# Side-chain edits to a minibinder against an XRE-family helix-turn-helix protein

The starting design is a 94-residue minibinder that rests its first and fourth helices against a helix-turn-helix XRE-family like protein.

Target sequence: MDKGCINPITRATEKLGCTQVELAHRMGVSTGLISMWKLRGYITQRHLAKACEVTGLAPHELNPFIPDPMPIKRQKRDLEA

Starting binder: SADMAAALAIIDGLEDVVDEAHKESGDGGPIKFSPAQRAKAQKLIAAAKKILAKFGVHTEKDAEDLVRRIPSRLSIMLKGLFLSAARTERLINQ

In silico complex, binder last:
Amino acid sequence: MDKGCINPITRATEKLGCTQVELAHRMGVSTGLISMWKLRGYITQRHLAKACEVTGLAPHELNPFIPDPMPIKRQKRDLEA
Amino acid sequence: SADMAAALAIIDGLEDVVDEAHKESGDGGPIKFSPAQRAKAQKLIAAAKKILAKFGVHTEKDAEDLVRRIPSRLSIMLKGLFLSAARTERLINQ
């Protein structure tokens, strides 16, 4: 699981070159909340807008329950039909 | 699904209680929960356990086994619900 899915907190801290404490400060949340996100492997939807703003990552990169808005397979199939 | 929506709402509530309590406790010490925060967390933990029991998830191993057997958004959400509820339970009981 974790080998094939990059943890969004790890992705965020690596993108920014910062610590989890610094990420928490930029997000306006406690480090306890960052730890919960890291523990379960995703950032909750209600925090995604701020997380995207802070990190520059797309929502689907931080929450696996949000689909890629333009999947290439579906777009190609629609055009060919 | 209804179970997905319920699990997300419970996770939101658990996050709110932990975040609020942590911010009020300061940076250097253990997280302290007010009586109201403890009561809210306990209700959310109980609700989480009811959903998890429907899928046979009582331990972390159960959650891991569920994700391995049925790799889906639902099973991943249920593991996240378990982990969030279990962590919150440890925090309020320390």
């Amino acid at each position: 699981m974790d080998k094939g899915c990059i943890n969004p907190i790890t992705r965020a801290t690596e993108k920014l070159g910062c610590t989890q404490v610094e990420l928490a400060h930029r997000m306006g949340v406690s480090t306890g909340l960052i730890s919960m996100w890291k523990l379960r492997g995703y950032i909750t939807q209600r925090h995604l807008a701020k997380a995207c703003e802070v990190t520059g990552l797309a929502p689907h990169e931080l929450n696996p329950f949000i689909p890629d808005p333009m999947p290439i397979k579906r777009q190609k199939r629609d055009l060919e039909a | 699904s209804a179970d997905m929506a319920a699990a997300l709402a419970i996770i939101d509530g658990l996050e709110d209680v932990v975040d609020e309590a942590h911010k009020e406790s300061g940076d250097g010490g253990p997280i302290k929960f007010s009586p109201a925060q403890r009561a809210k967390a306990q209700k959310l933990i109980a609700a989480a356990k009811k959903i998890l029991a429907k899928f046979g998830v009582h331990t972390e191993k159960d959650a891991e086994d569920l994700v391995r057997r049925i790799p889906s958004r639902l099973s991943i959400m249920l593991k996240g619900l378990f982990l969030s509820a279990a962590r919150t339970e440890r925090l309020i009981n320390q």

Helix 1 runs along a target surface stretching from the loop at Gly28 to Arg46, while helix 4 meets the target's Leu39, Arg40, Tyr42 and Phe65. All structures and binding outcomes described here are computed, and none is measured.

## 1. Glu15Ala

Glu15Ala, in helix 1, is predicted to bind more weakly than the starting design. The glutamate forms salt bridges with target Arg40 and Arg46, hydrogen-bonds to Trp37 and Thr44, and packs against Leu33. Alanine only grazes this site, and binder Asp12 also loses hold of target Arg46. New contacts from binder Ile11 to target Arg40 apparently cannot replace the carboxylate.

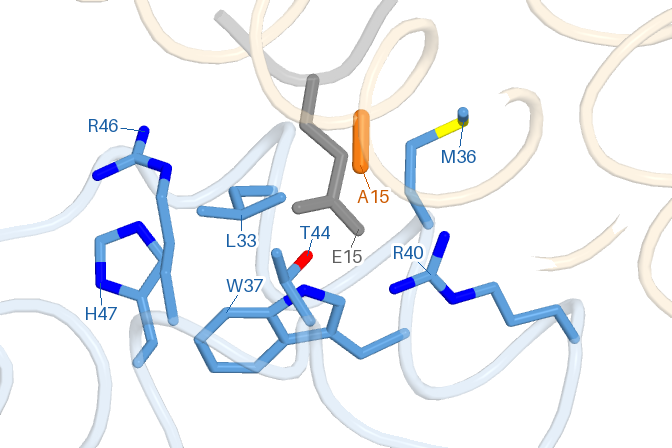
Glu15Ala near target Leu33, Trp37, Arg40, Thr44 and Arg46, with the old side chain gray, the new one orange and target residues blue. These views use one predicted model apiece and draw its polar contacts as dashes; the text goes by what most predictions agree on, which may be fewer bonds.

## 2. Ser84Thr

Ser84Thr, in helix 4, scores above the starting design and becomes the running best. Threonine preserves serine's hydrogen bond to target Arg40 and adds packing against Met36, plausibly through its extra methyl group. Binder Arg87 also gains a hydrogen bond to target Ser35.

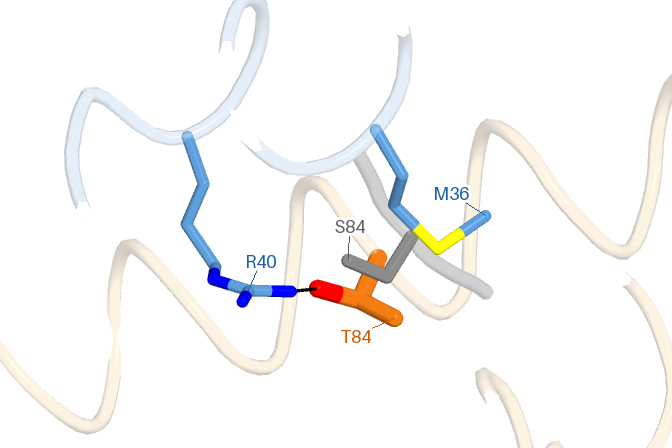
Ser84Thr beside target Met36 and Arg40.

## 3. Arg73Ala

Arg73Ala ranks about level with the running best and is not kept. Either residue lies against target Phe65 from helix 4, suggesting that arginine's long, charged side chain offers little net benefit.

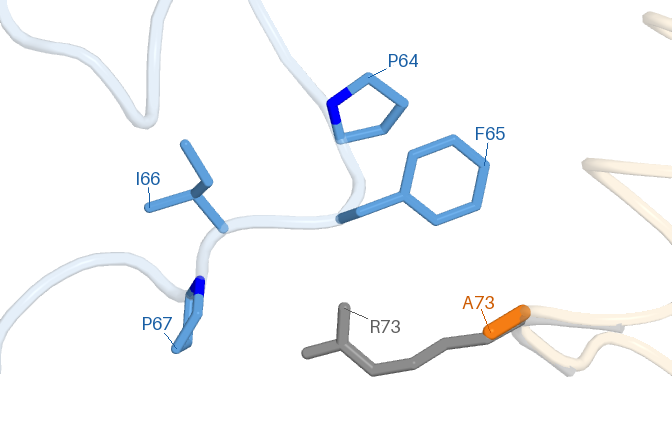
Arg73Ala beside target Pro64, Phe65, Ile66 and Pro67.

## 4. Arg73Asn

Arg73Asn is strongly favored by the calculation and is carried forward. Asparagine leans on target Phe65, just as arginine and alanine do, so the contacts leave the gain unexplained. Shortening the side chain or removing its charge seems insufficient, since alanine does both.

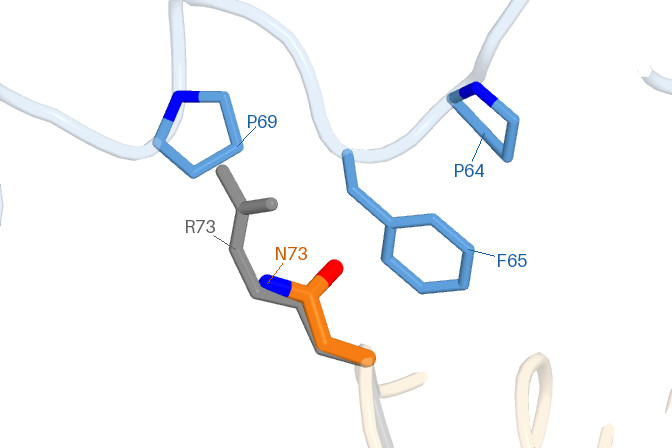
Arg73Asn near target Pro64, Phe65 and Pro69, with the old binder superimposed on the new pose.

## 5. Leu8Met + Lys23Gly

The predicted effect of Leu8Met + Lys23Gly is strongly negative. In helix 1, position 8 merely trades a glancing contact with target Thr44 for one with Gln45. Glycine gives up the lysine's hydrogen bond to the target Gly28 backbone and its packing on Val29, and binder Arg87 loses its bond to target Ser35. Glycine, which also tends to destabilize helices, is the likelier cause, but neither edit is tested alone.

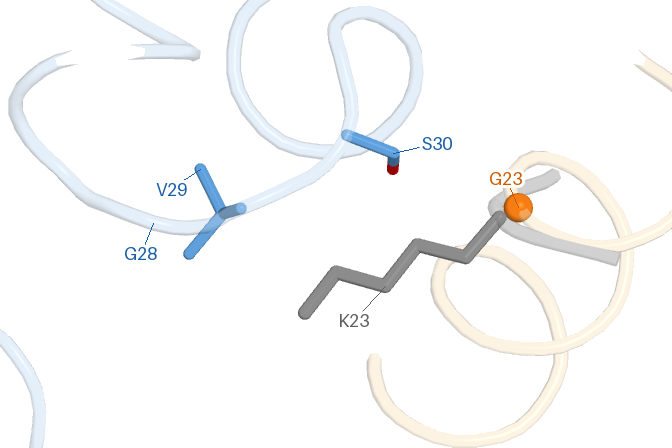
Lys23Gly beside target Gly28, Val29 and Ser30.

## 6. Ile11Ser + Ile76Thr

Ile11Ser + Ile76Thr scores far below the running best. In helix 1, Ile11 brushes target Arg40 and Tyr42, whereas serine brushes only Arg40. In helix 4, Thr76 still meets target Phe65. Hydrogen bonds vanish between binder Asp12 and target Arg46, and between binder Thr84 and target Arg40. Shedding nonpolar bulk may loosen the seating of both helices, though the edits cannot be judged separately.

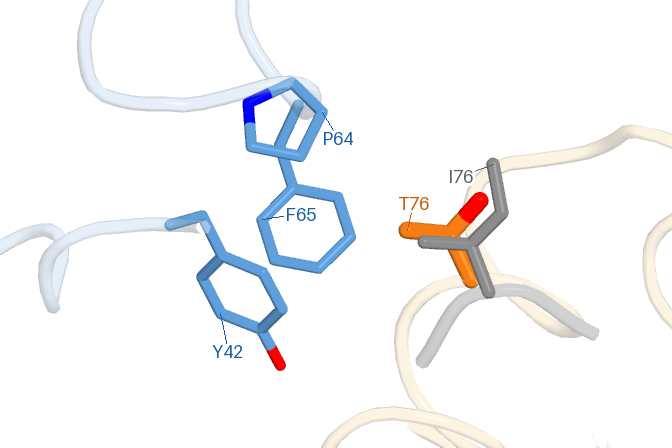
Ile76Thr near target Tyr42, Pro64 and Phe65.

## 7. Asp12Ile

Asp12Ile ranks far worse, and the model cannot place the binder with confidence. In helix 1, the aspartate engages target Arg46 through packing, a salt bridge and a backbone hydrogen bond. A branched hydrocarbon is presumably a poor partner for that positive charge.

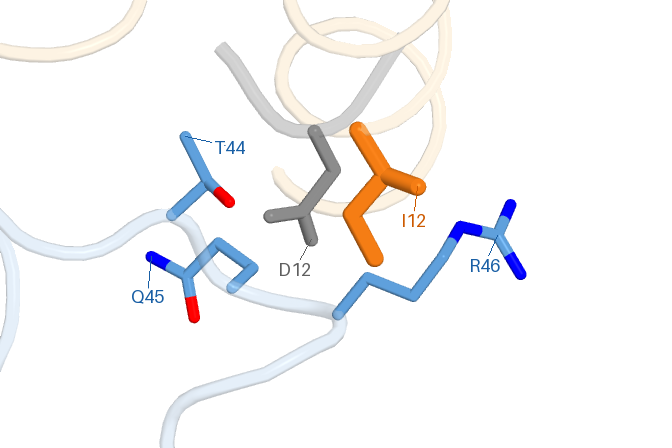
Asp12Ile near target Thr44, Gln45 and Arg46.

## 8. His22Gln

With His22Gln, in helix 1, the design is predicted to bind more weakly. Glutamine retains histidine's packing on target Ser30 and its hydrogen bond to the Gly32 backbone, but replaces packing on Thr31 with a hydrogen bond. Binder Arg87 also lets go of target Ser35. A flat ring may suit this surface better than a flexible amide.

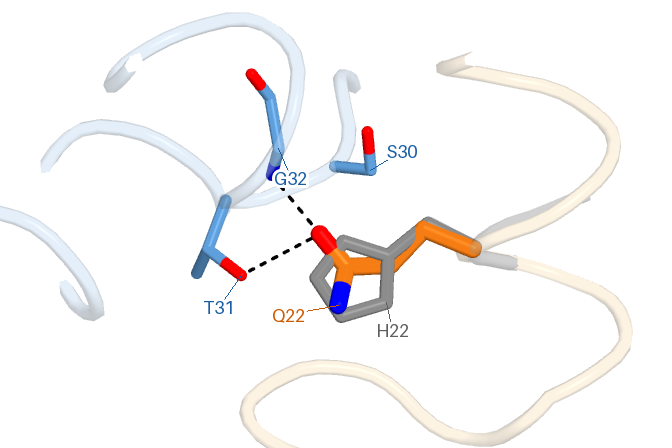
His22Gln beside target Ser30, Thr31 and Gly32.

## 9. Glu15Trp + Asp16Tyr

The calculation heavily disfavors Glu15Trp + Asp16Tyr and finds no reliable binding arrangement. In the running best, these helix 1 acids pair with target Arg40 and Arg46, respectively, and Glu15 also bonds to Trp37 and Thr44. The aromatic replacements remove the charges and may crowd the site, with each edit's share unknown.

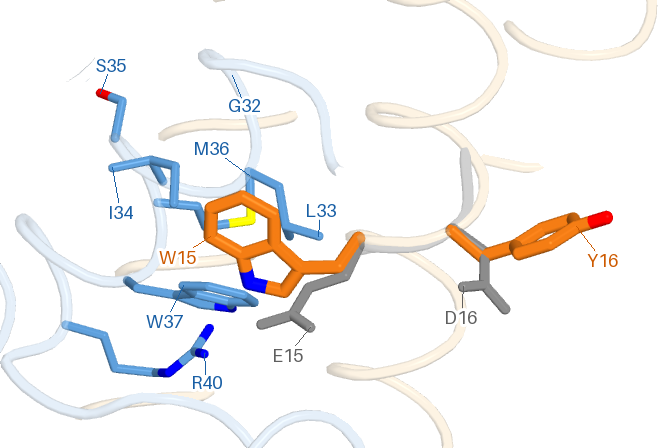
Glu15Trp + Asp16Tyr near target Leu33, Met36, Trp37 and Arg40, with the variant superimposed on the earlier design's pose.

## 10. His22Gln + Thr59Asp

His22Gln + Thr59Asp ranks much worse than the running best. The contacts change as they do with His22Gln alone, and binder position 59, in a loop, makes no lasting target contact with either side chain. The steeper drop suggests an added cost from Asp59 that the interface contacts do not explain.

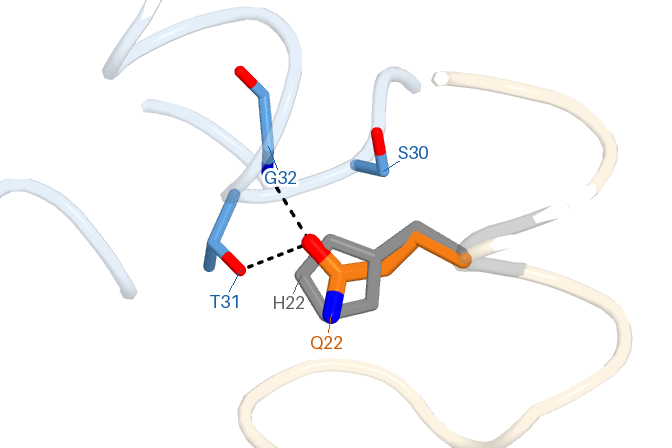
His22Gln beside target Ser30, Thr31 and Gly32.

## 11. Asp12Glu + His22Phe

Asp12Glu + His22Phe is predicted to bind more tightly and becomes the running best. Glu12 keeps the packing and backbone hydrogen bond with target Arg46, though not the salt bridge. Phe22 gives up histidine's hydrogen bond and its contact with target Thr31, lying instead over Ser30 and Gly32. Glycine's lack of a side chain may let the ring settle close, but neither edit can claim the gain alone.

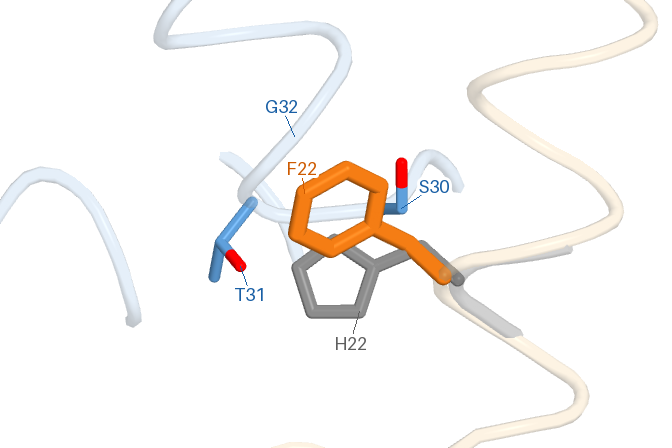
His22Phe beside target Ser30, Thr31 and Gly32.

## 12. Leu8Ser + Asn73Gly

Leu8Ser + Asn73Gly has a large negative predicted effect. Ser8 loses leucine's light touch on target Thr44, and Gly73 no longer reaches target Phe65. Lost packing or less stable helices could be responsible, at either position.

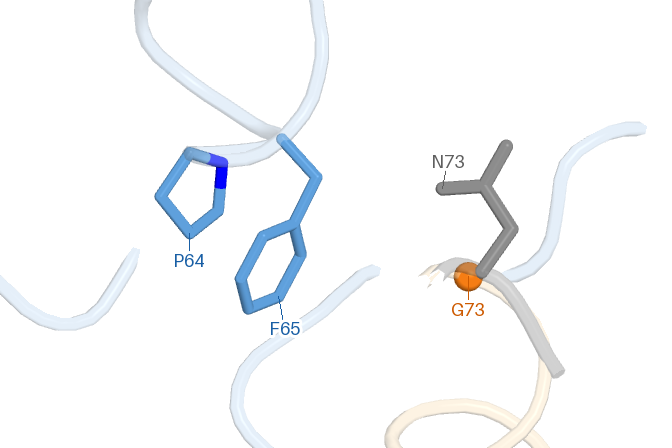
Asn73Gly near target Pro64 and Phe65.

## 13. Phe22Leu

Phe22Leu scores far below the running best. Leucine still covers target Ser30 and Gly32, but binder Glu12 loses its backbone hydrogen bond to target Arg46. Together with the glutamine result, this suggests that ring shape matters more at position 22 than hydrophobicity alone.

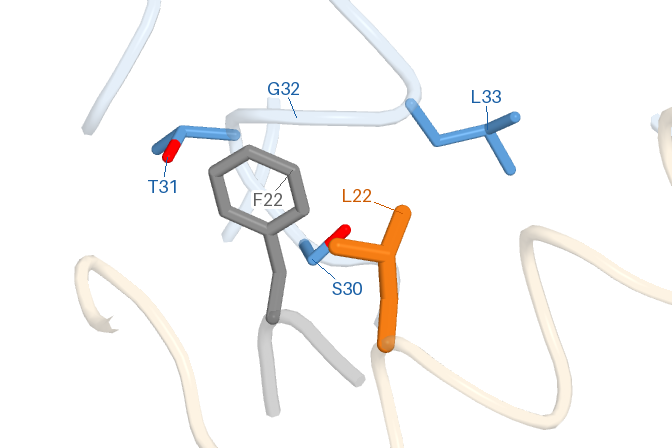
Phe22Leu beside target Ser30, Thr31, Gly32 and Leu33.

## 14. Thr84Ile

Thr84Ile is predicted to bind much more weakly. Isoleucine keeps the packing on target Met36 but has no hydroxyl for Arg40, and packing on target Thr44 shifts from binder Glu15 to Glu12. Of serine, threonine and isoleucine, only threonine supplies both the hydrogen bond and the packing, which probably explains its advantage.

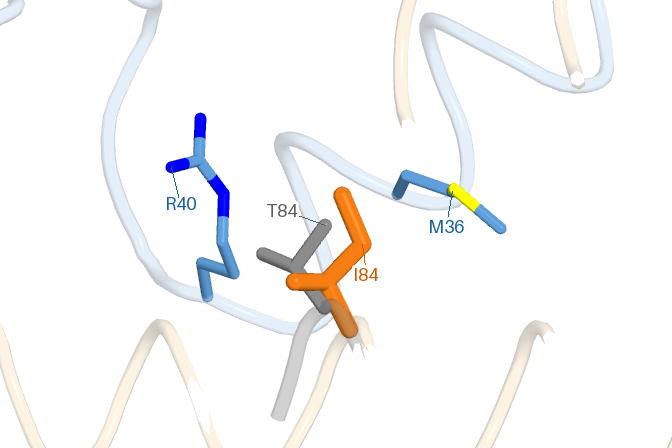
Thr84Ile beside target Met36 and Arg40.

## 15. Leu83Tyr

Leu83Tyr leaves predicted binding essentially unchanged and is not adopted. In helix 4, leucine only skims target Leu39 and Arg40, whereas tyrosine packs against Leu39. Binder Glu15 also regains a salt bridge with target Arg46. Added contacts thus need not improve a design's rank.

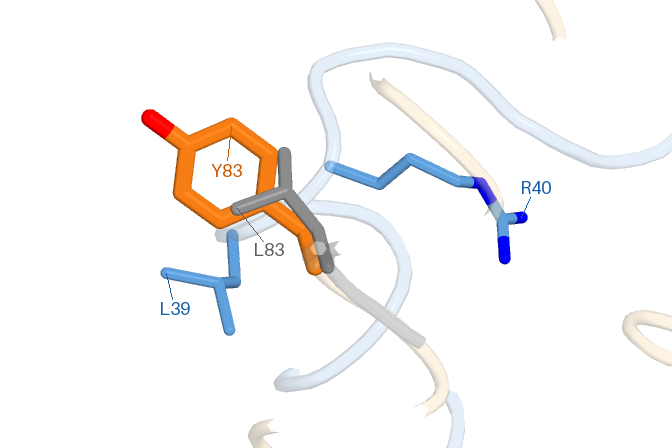
Leu83Tyr beside target Leu39 and Arg40.

## 16. Ile11Tyr + Thr88Phe

Ile11Tyr + Thr88Phe is strongly disfavored by the calculation, and the binder's placement becomes uncertain. Beforehand, Ile11 lightly touches target Arg40, Tyr42 and Thr44, while Thr88, in helix 4, grazes target Met36. Such faint contacts need not mean spare room, and either ring might obstruct the fit.

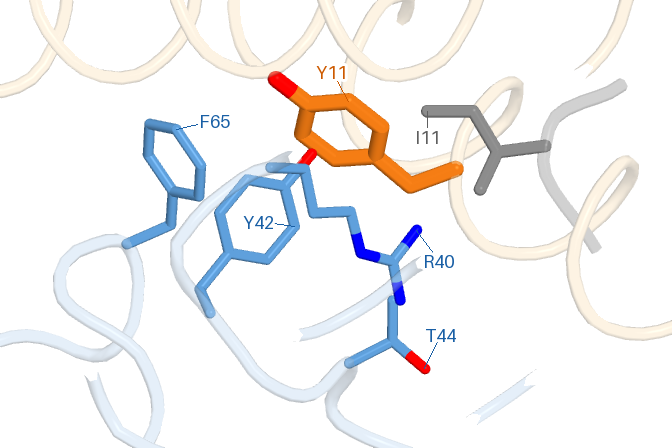
Ile11Tyr near target Arg40, Tyr42, Thr44 and Phe65.

## 17. Lys23Tyr

Lys23Tyr ranks far worse and yields no dependable model of the complex. Lysine can lay its slender chain along target Val29 while donating a hydrogen bond to the Gly28 backbone. A stiff ring probably cannot reproduce that reach, and the running best stands.

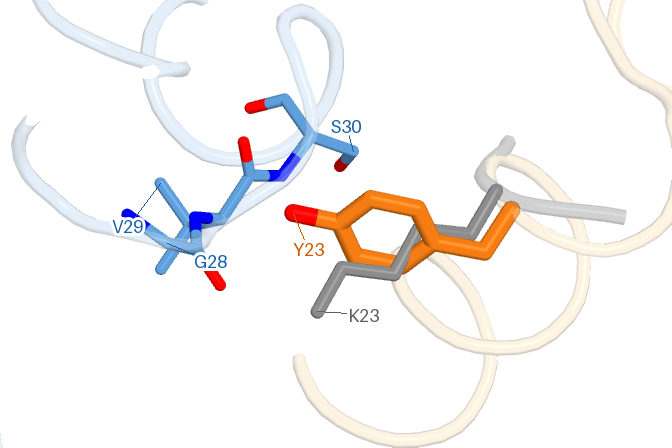
Lys23Tyr near target Gly28, Val29 and Ser30, with the variant superimposed on the earlier design's pose.

## What the target wants from a binder

The best design overall carries Asp12Glu + His22Phe + Arg73Asn + Ser84Thr. It ranks far better than the start and has a confidently predicted interface.

Final binder: SADMAAALAIIEGLEDVVDEAFKESGDGGPIKFSPAQRAKAQKLIAAAKKILAKFGVHTEKDAEDLVRRIPSNLSIMLKGLFLTAARTERLINQ

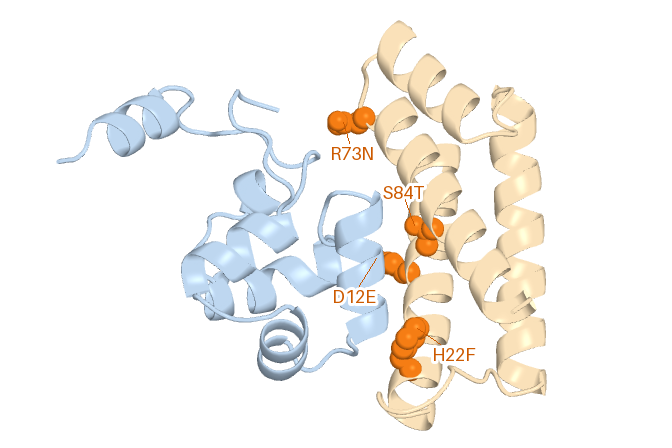
The whole final complex, with the target pale blue, the binder pale orange and side chains that differ from the start as orange spheres.

On helix 1, the predictions favor acids at positions 12, 15 and 16, facing target Arg40 and Arg46, although position 16 is never edited alone. They also favor a ring at 22 over target Ser30 and Gly32, and lysine at 23 against the target's Gly28 loop. Between these groups, the unedited Val18 packs on target Met36, and Asp19 hydrogen-bonds to target Ser30.

On helix 4, the predictions favor asparagine at 73, which joins Ile76 and Met77 around target Phe65. Position 84 does best with threonine, whose small size, hydroxyl and methyl appear to suit target Arg40 and Met36 together. Binder Arg87 adds packing on target Met36 and Leu39.

The calculations argue against replacing the acids with nonpolar residues, removing the ring at 22 or the hydroxyl at 84, and putting tyrosine at 23. Paired edits add more tentative warnings against glycine in the contacting helices, polar replacements for Ile11 and Ile76, aromatics at 11 and 88, and aspartate at 59.